Supplementary Note: Sequential Redesign of a Nanobody Against a DUF3168 Domain-Containing Protein from Novosphingobium

The target is a DUF3168 domain-containing protein from the bacterium Novosphingobium, and the sequence used here may be one domain of it. The binder is a nanobody, a single antibody domain that meets its target mainly through three loops, CDR1, CDR2 and CDR3. Every structure and every binding outcome below is a computational prediction, not a measurement.

Target sequence: MTTPLAPALPTRTEIIRRLRADPDLAALVASRIYPGKLPNARAFPFVMVPAPISQPRQYDGGSGGADLSGVVHCFTAPIASLPDPEKGAADINAHVVRILGETDTLIAGGASLSITAGRAMVMRDPDEADGWHGVVTYGASAS

Starting nanobody sequence: QVQLVESGGGLVQPGRSLRLSCAASGYDVSDNYMAWYRQAPGKQRELVASIFNEGFTRYADSVKGRFTISRDNGKNTVYLQMNSLKPEDTAVYYCNVFGQDYWGQGTQVTVSS

Predicted starting complex, target first:
């Protein structure tokens, strides 16, 4: 059996590409979509995309196949263009859900990637006055 | 395979300290939004602290100022330093990736006089 491909980082790269390409999301967050490191000075709202967890499929021959799970985060706070940051987080979540459900694509290394959004939630950000934290979970298949 | 193993719990008197550890294997904590949760008997599991990197941490109001989350990327480990412990901190503590619904055994912390 060959060792499975490591699709976690290519999957994050593709998610970020989709998010950055969408004009409706860009209207809300501009280019503030961050993969691994956040800038010290960062403006609200922004999106944060940690690497997914990758689990190779034991039964598909080992190579090119994995199941992945991850989360896309957003953070909002009151600014002039976003006076209702709770709704802002919900709106960003809705765009993320739509974008993640786009047609399957190839990623680096040649795997076909299919993504399904899971739960979307909004909660208070306890470290930001009237700040909100949007969460969209997802599952993905790389084959 | 991905594994998270919590350790460092114990029985302590109020006002004392404990440090919890979460050793990860099968993925890299430095690329993930990691969190500590706790669950007291008969209560819902609650978020205690989270860390994306050293400059992005979050704390529940009930622990702010007493607990510090940190990580050592070289050891692929996340820590929770718990100072000034109170009886209401008694719970099983779990480490996870933020937003995931996968749970290990946890580590018991009991604060009792």
């Amino acid at each position: 059996m060959t060792t499975p491909l490591a699709p976690a980082l290519p999957t994050r790269t593709e998610i970020i590409r989709r998010l950055r390409a969408d004009p409706d999301l860009a209207a809300l967050v501009a280019s503030r979509i961050y993969p691994g490191k956040l800038p010290n000075a960062r403006a609200f709202p922004f999106v944060m995309v940690p690497a997914p967890i990758s689990q190779p499929r034991q039964y598909d021959g080992g190579s090119g196949g994995a199941d992945l799970s991850g989360v896309v985060h957003c953070f909002t706070a009151p600014i002039a263009s976003l006076p209702d940051p709770e709704k802002g987080a919900a709106d960003i979540n809705a765009h993320v859900v739509r974008i993640l459900g786009e047609t399957d694509t190839l990623i680096a290394g040649g795997a076909s990637l299919s993504i399904t959004a899971g739960r979307a939630m909004v909660m208070r950000d306890p470290d930001e006055a009237d700040g909100w934290h949007g969460v969209v979970t997802y599952g993905a298949s790389a084959s | 395979q991905v594994q998270l193993v919590e350790s460092g719990g114990g029985l302590v008197q109020p006002g004392r300290s404990l440090r919890l550890s979460c050793a990860a294997s099968g993925y890299d904590v430095s690329d993930n939004y990691m969190a500590w949760y706790r669950q007291a008997p008969g209560k819902q599991r609650e978020l205690v602290a989270s860390i994306f990197n050293e400059g992005f941490t979050r704390y529940a109001d009930s622990v702010k100022g007493r607990f510090t989350i940190s990580r050592d990327n070289g050891k692929n480990t996340v820590y929770l330093q718990m100072n000034s412990l109170k009886p209401e901190d008694t719970a099983v503590y779990y480490c996870n990736v933020f937003g995931q619904d996968y749970w290990g055994q946890g580590t018991q912390v009991t604060v009792s006089s």

Residues are numbered sequentially along each chain, not by an antibody scheme. The site on the target combines three surfaces. Its strands offer a greasy patch with Phe46, Met48, Ile53, Val71 and Phe75, alongside His73 and His133. A neighboring loop carries Lys37, Leu38 and Arg42, and another carries the acidic pair Asp125 and Asp127. In the starting pose, the binder's Phe52 and Phe56 (CDR2) cover the region around the target's Leu38 and Met48, while its Tyr33 (CDR1) and Phe98 (CDR3) reach His73. The binder's Arg58 and Lys64 form salt bridges with the acidic loop. Each round below applies its swaps to the best design so far.

Round 1 tests Gln100Thr in CDR3. The binder's Gln100 rests against the target's Ile53 and hydrogen-bonds to Ser69. Predicted affinity is essentially unchanged, and the swap is not kept. Thr100 only grazes the target's Val71, but the binder's Tyr102 now meets Ile53 and its Asn32 hydrogen-bonds to the backbone of Ala51. These gains may offset what the shorter side chain gives up.

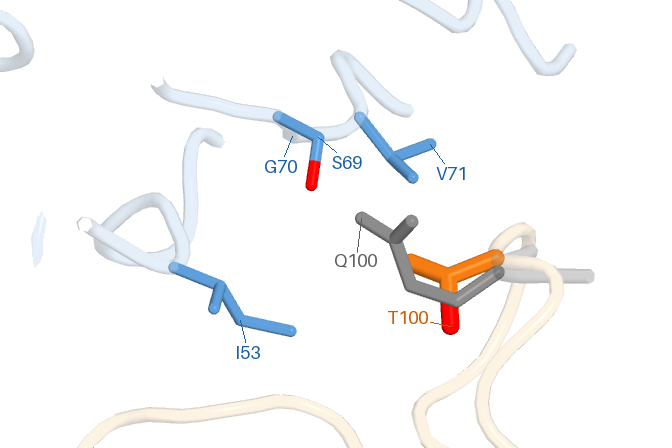
Close-up of Gln100Thr, with the old side chain in gray, the new one in orange, and the target's Ile53, Ser69, Gly70 and Val71 in blue. Throughout, dashed lines are the polar contacts of just the one model drawn; the text goes by what most predictions agree on, which may be fewer bonds.

Round 2 tests Gly55Ser in CDR2, where the binder's Gly55 lies close to the target's Arg42 with only slight contact. The variant is predicted to bind more tightly, and Ser55 is carried forward. Its own contact with Arg42 stays slight. The visible change is in CDR3, where the binder's Tyr102 now touches the target's Ile53 and hydrogen-bonds to Ser69. The contacts do not show how a swap in CDR2 would bring this about.

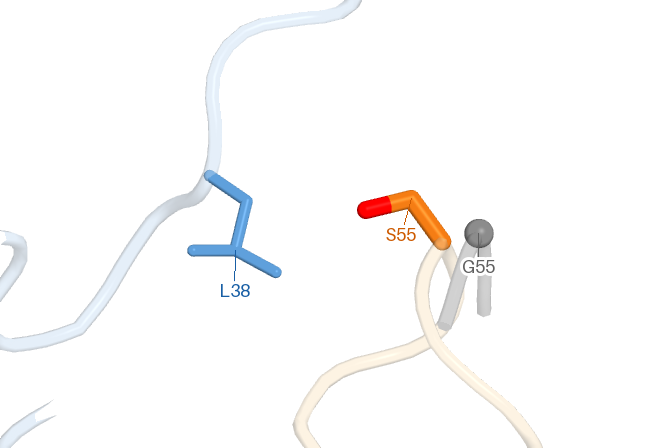
Close-up of Gly55Ser beside the target's Leu38.

Round 3 tests Asn53Asp, also in CDR2. The binder's Asn53 makes only light contact with the target's Lys37 and Leu38. Predicted affinity rises again, and Asp53 joins Ser55 in the best design so far. The Asp53 side chain hydrogen-bonds to the backbone of the target's Leu38, and the binder's Ser55 gains a hydrogen bond to Arg42. The binder's Phe56 loses its contact with Arg42, and Val97 loses its contact with Ile53. A negative charge probably suits a loop that carries Lys37 and Arg42.

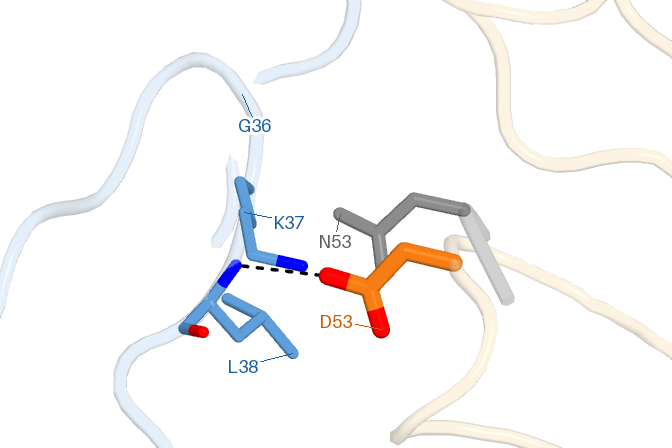
Close-up of Asn53Asp with the target's Gly36, Lys37 and Leu38.

Round 4 combines Phe52Leu + Ser55Tyr + Phe56Tyr + Phe98Trp. In the binder, Phe52 covers the target's Gly36, Leu38, Met48 and Pro50, Ser55 hydrogen-bonds to Arg42, Phe56 lies against Leu38, Phe46, Met48 and Phe75, and Phe98 sits on His73 and His133. Predicted affinity falls sharply, and all four swaps are dropped. The variant has no reliable predicted placement, so its new contacts cannot be read and the loss cannot be assigned to any one swap.

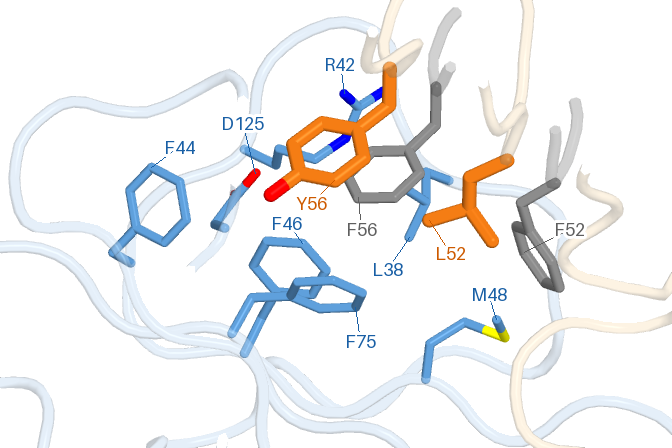
Close-up of Phe52Leu and Phe56Tyr, with target residues including Leu38, Phe46, Met48 and Phe75.

Round 5 combines Asn32Arg + Phe52Asp + Phe56Ala + Tyr102Ile. The binder's Asn32 lightly touches the target's Pro50, Ala51 and Ile53. Phe52 and Phe56 hold the contacts described in round 4, and Tyr102 meets Ile53 and hydrogen-bonds to Ser69. The variant is predicted to bind far more weakly and is set aside. Again the model gives no trustworthy pose. Removing two aromatic rings from a greasy surface is a plausible cause, though the swaps are not separated.

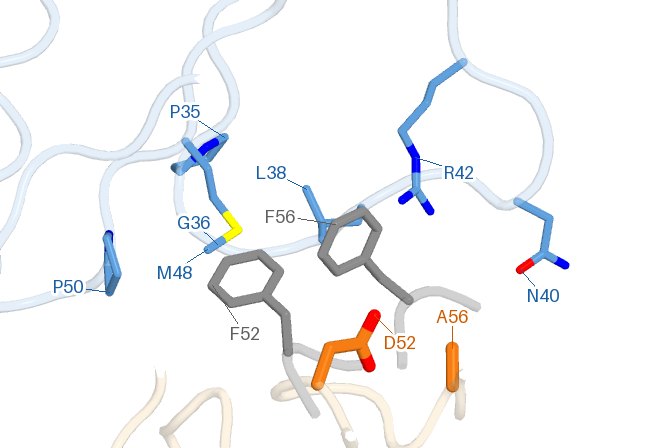
Close-up of Phe52Asp and Phe56Ala, with target residues including Gly36, Leu38, Met48 and Pro50.

Round 6 tests Phe56Ile alone, at the binder residue that covers the target's Leu38, Phe46, Met48 and Phe75. Predicted affinity drops by a large margin, and Phe56 stays. No dependable contacts are available for Ile56. Because isoleucine is also nonpolar, the result suggests that greasiness alone is not enough here and that the size or aromatic character of phenylalanine matters.

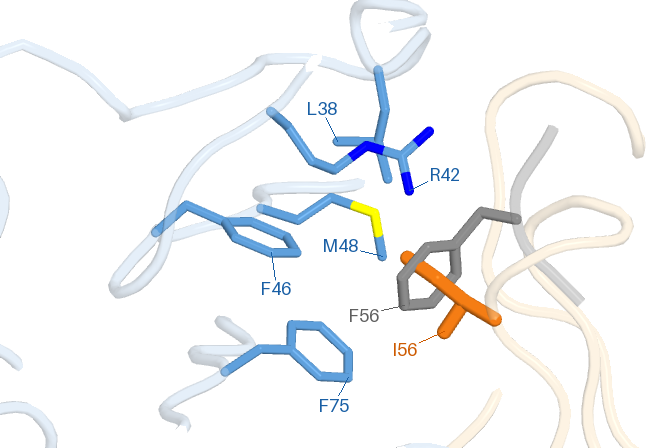
Close-up of Phe56Ile with the target's Leu38, Arg42, Phe46, Met48 and Phe75.

Round 7 combines Tyr33Ser + Ser55Ala + Gln100Glu + Tyr102Leu. The binder's Tyr33 contacts the target's Met48 and His73, Ser55 bonds to Arg42, Gln100 touches Ile53 and hydrogen-bonds to Ser69, and Tyr102 contacts both of those residues. The combination is predicted to bind more weakly and is not kept. Ser33 hydrogen-bonds to His73, Ala55 only brushes Arg42, Glu100 still bonds to Ser69, and Leu102 keeps Ile53. The binder's Phe52, however, moves off Gly36 and Leu38. Lost aromatic cover may contribute, but the four swaps cannot be told apart.

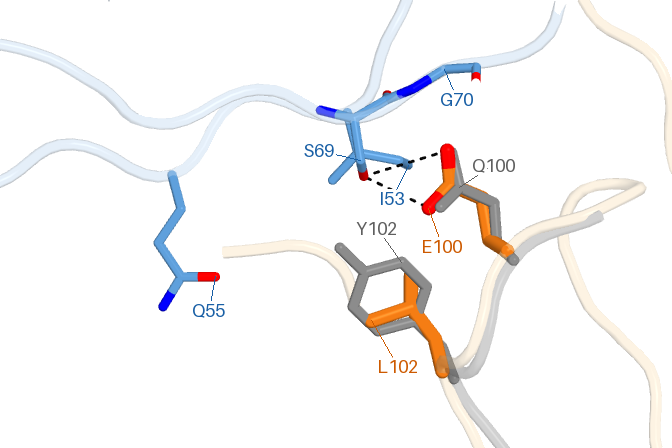
Close-up of Gln100Glu and Tyr102Leu with the target's Ile53, Gln55, Ser69 and Gly70.

Round 8 combines Asp53Lys + Ser55Ala + Phe98Leu + Tyr102Thr. The binder's Asp53 hydrogen-bonds to the backbone of the target's Leu38, Ser55 bonds to Arg42, Phe98 covers His73 and His133, and Tyr102 meets Ile53 and Ser69. Predicted affinity falls steeply, and the best design so far stands. With no credible pose, the contacts explain little. Lys53 would bring positive charge toward the target's Lys37, which may be one cost among several.

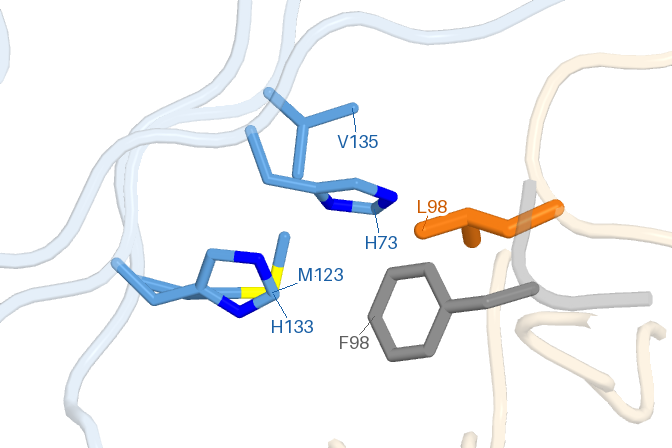
Close-up of Phe98Leu with the target's His73, Met123, His133 and Val135.

Round 9 tests Phe98Ser alone, at the CDR3 residue that lies on the target's His73 and His133. The variant is predicted to bind much more weakly, so Phe98 is retained. Ser98 only skims Val71, His73 and His133. The binder's Tyr33 picks up Phe75 and its Gln100 picks up Gly70 and Val71, while Asp53 loses its bond to Leu38. A small polar side chain probably cannot replace the broad ring at this spot.

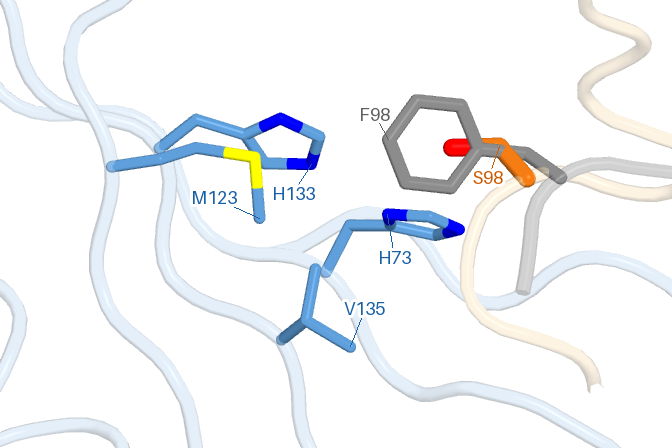
Close-up of Phe98Ser with the target's His73, Met123, His133 and Val135.

Round 10 combines Phe52Gln + Phe56Asp + Phe98Ile + Tyr102Phe. The three phenylalanines cover the target's Leu38, Met48 and His73 regions, and the binder's Tyr102 meets Ile53 and Ser69. Predicted affinity collapses, and none of the swaps is carried forward. The variant cannot be placed with confidence. Polar or charged side chains over the greasy patch are a likely burden, but the individual shares remain unknown.

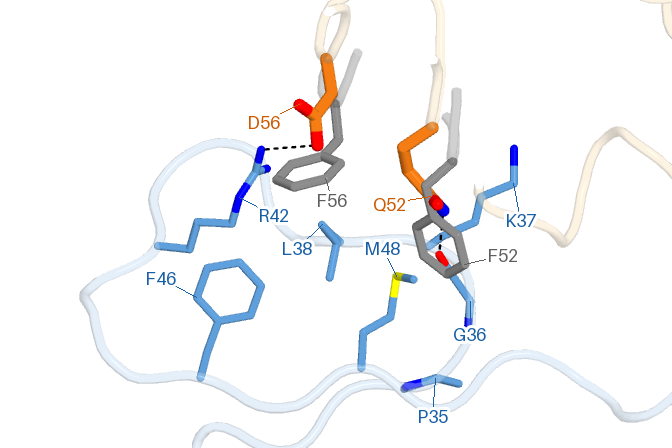
Close-up of Phe52Gln and Phe56Asp, with target residues including Leu38, Phe46 and Met48.

Round 11 tests Gln100Tyr. The binder's Gln100 touches the target's Ile53 and Ser69 and hydrogen-bonds to both the side chain and the backbone of Ser69. The variant is predicted to bind more weakly, and Gln100 stays. Tyr100 keeps Ile53 but loses Ser69, and the binder's Tyr102 gives up its own contact with Ile53. The larger ring may be crowding its neighbor.

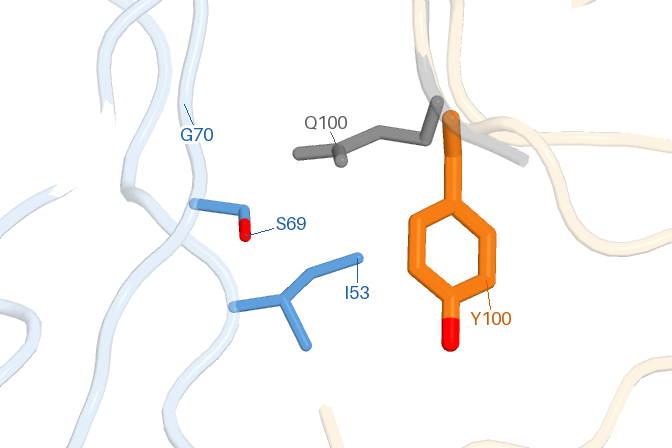
Close-up of Gln100Tyr with the target's Ile53, Ser69 and Gly70.

Round 12 tests Tyr33Asn in CDR1, where the binder's Tyr33 lies on the target's Met48 and His73. Predicted affinity falls, and the swap is rejected. Asn33 touches and hydrogen-bonds to His73 but no longer covers Met48. The binder's Phe52 leaves Gly36, Leu38 and Pro50 for His73 and Phe75. The smaller polar side chain likely leaves space that Phe52 shifts toward.

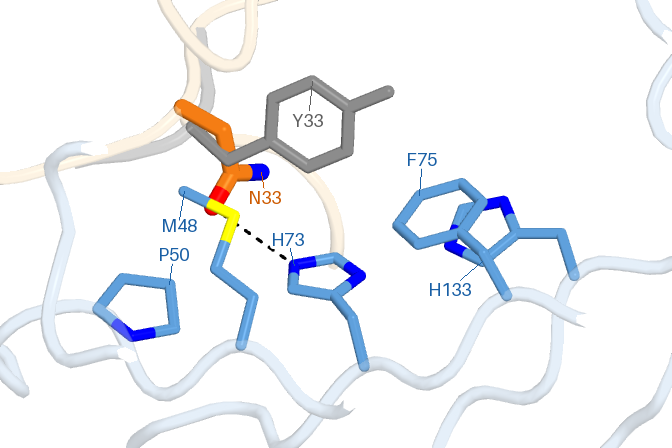
Close-up of Tyr33Asn, with target residues including Met48, His73 and Phe75.

Round 13 combines Asn32Pro + Phe98Ile + Gly99Asp + Tyr102Lys. In the binder, Asn32 and Gly99 make only light contacts, Gly99 with the target's Val71 and Thr137. Phe98 covers the two histidines, and Tyr102 meets Ile53 and Ser69. The variant is predicted to bind far more weakly, and the best design so far is unchanged. No pose is reliable enough to interpret, and the causes cannot be separated.

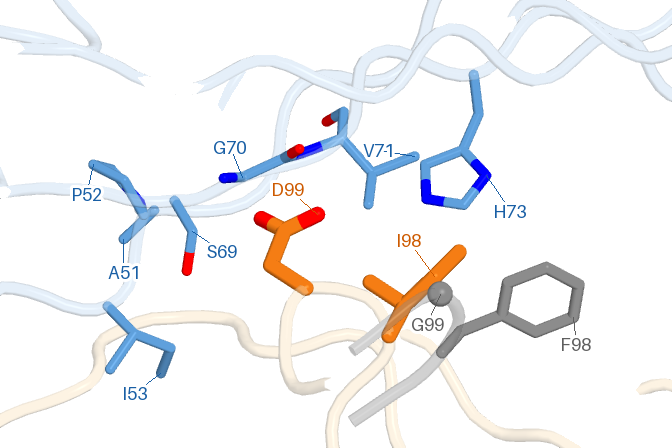
Close-up of Phe98Ile and Gly99Asp, with the variant laid onto the earlier design's pose near target residues including Ile53, Val71 and His73.

Round 14 combines Tyr27Pro + Asp31Asn + Thr57Val + Phe98Ser. The binder's Tyr27 touches the target's Ile53, Asp31 shares a backbone-to-backbone hydrogen bond with Ala51, Thr57 grazes Asp127, and Phe98 sits on His73 and His133. Predicted affinity falls heavily, and all four are discarded. The pose is again uncertain. Phe98Ser alone already carries a large predicted loss, so this round says little about the other three.

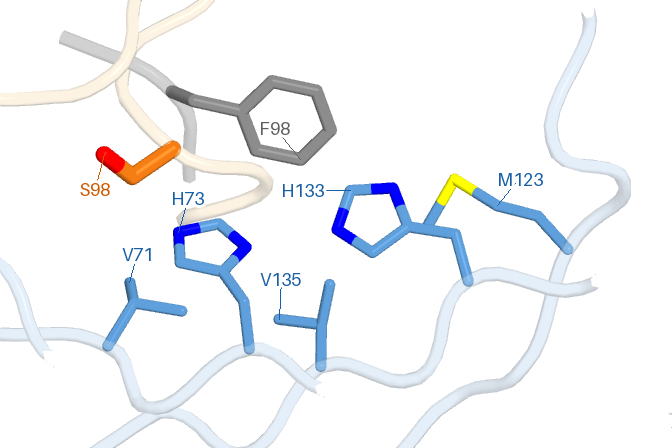
Close-up of Phe98Ser, with target residues including Val71, His73 and His133.

Round 15 combines Tyr27Phe + Asn32Asp + Tyr33Arg + Arg58Glu. The binder's Tyr27 touches the target's Ile53, Asn32 lightly meets the Ala51 region, Tyr33 covers Met48 and His73, and Arg58 contacts Asp125 and Asp127, with a salt bridge to Asp125. A large loss of affinity is predicted, and nothing is kept. There is no firm pose to inspect. Glu58 would set negative charge against the target's acidic pair, a probable but unisolated contributor.

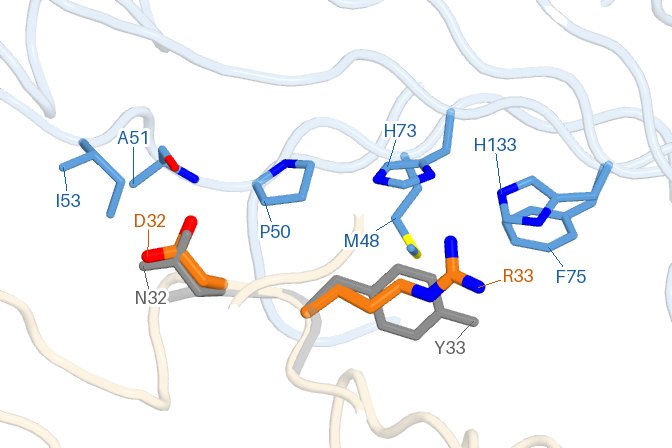
Close-up of Asn32Asp and Tyr33Arg, with the variant laid onto the earlier design's pose near target residues including Met48, Ala51 and His73.

Round 16 tests Val97Phe in CDR3, where the binder's Val97 makes slight contact with the target's Ile53. The predicted affinity barely differs, and Val97 remains. Phe97 rests more fully on Ile53, and the binder's Tyr27 and Asn32 side chains hydrogen-bond to the backbone of Ala51, but Gln100 loses its bond to the backbone of Ser69. Gains and losses may roughly cancel.

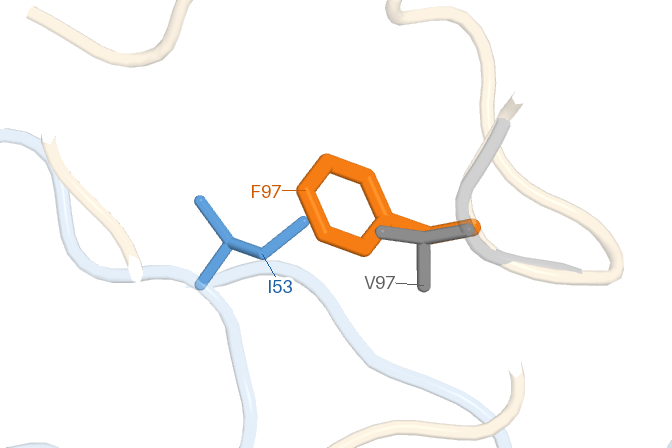
Close-up of Val97Phe beside the target's Ile53.

Round 17 combines Ser30Arg + Asp31Tyr + Met34Glu + Gln100Leu. The binder's Ser30 and Met34 have no steady contact with the target, Asp31 shares its backbone hydrogen bond with Ala51, and Gln100 touches Ile53 and bonds to Ser69. The variant is predicted to bind more tightly, and all four swaps are adopted. Tyr31 keeps the backbone bond and adds contact with the target's Leu9. Leu100 gives up the hydrogen bonds but touches Ile53, Ser69, Gly70 and Val71. More nonpolar contact is a reasonable explanation, although Arg30 and Glu34 still lack steady target contacts and no swap is tested alone.

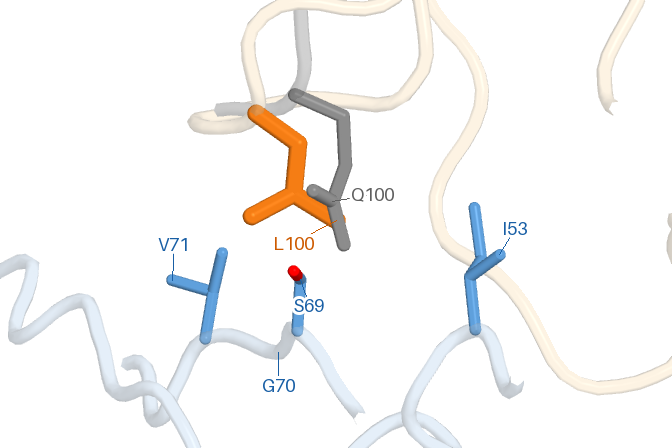
Close-up of Gln100Leu with the target's Ile53, Ser69, Gly70 and Val71.

The rounds end here, and the round 17 design is the overall best. It carries Ser30Arg, Asp31Tyr, Met34Glu, Asn53Asp, Gly55Ser and Gln100Leu, and is predicted to bind far more tightly than the starting nanobody.

Final nanobody sequence: QVQLVESGGGLVQPGRSLRLSCAASGYDVRYNYEAWYRQAPGKQRELVASIFDESFTRYADSVKGRFTISRDNGKNTVYLQMNSLKPEDTAVYYCNVFGLDYWGQGTQVTVSS

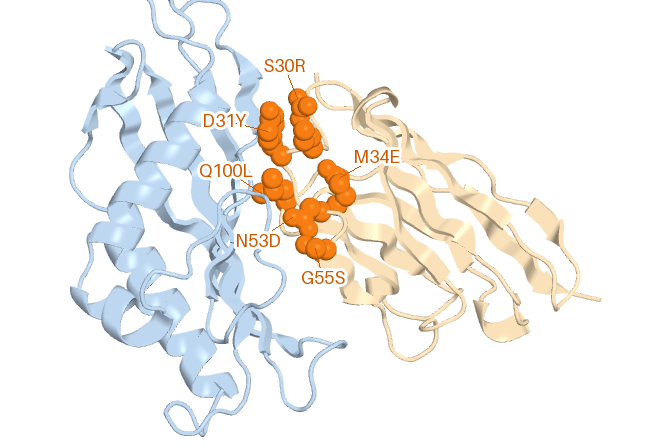
The whole final complex, with the target in pale blue, the binder in pale orange, and the side chains that differ from the start shown as orange spheres.

Taken together, the predictions favor a binder that lays aromatic side chains over this target's greasy strands and matches charge at the loops on either side. Phe56 and Phe98 are the clearest anchors: isoleucine at 56 and serine at 98 each bring a large predicted loss on their own. Tyr33 also matters, since asparagine there is predicted to weaken binding. Phe52 covers the target's Leu38 and Met48 and appears worth keeping, but it is only ever changed alongside other residues. The same caution applies to Tyr102, which touches Ile53.

Near the target's Lys37 and Arg42, the predictions favor Asp53 and Ser55, each supported by a single-swap round. Facing Asp125 and Asp127, basic side chains at 58 and 64 make sense; glutamate at 58 fails only as part of a combination, and 64 is never varied. At 100, threonine changes little, tyrosine is unfavorable, and leucine looks promising beside Ile53 and Val71, though it succeeds only in company. Tyr31 carries the same doubt. Position 97 seems tolerant, with valine and phenylalanine predicted to be nearly equal. What the predictions advise against is trimming the aromatic anchors, placing polar or charged groups over the greasy patch, or setting like charges against the flanking loops, although the evidence on charge comes only from combined swaps.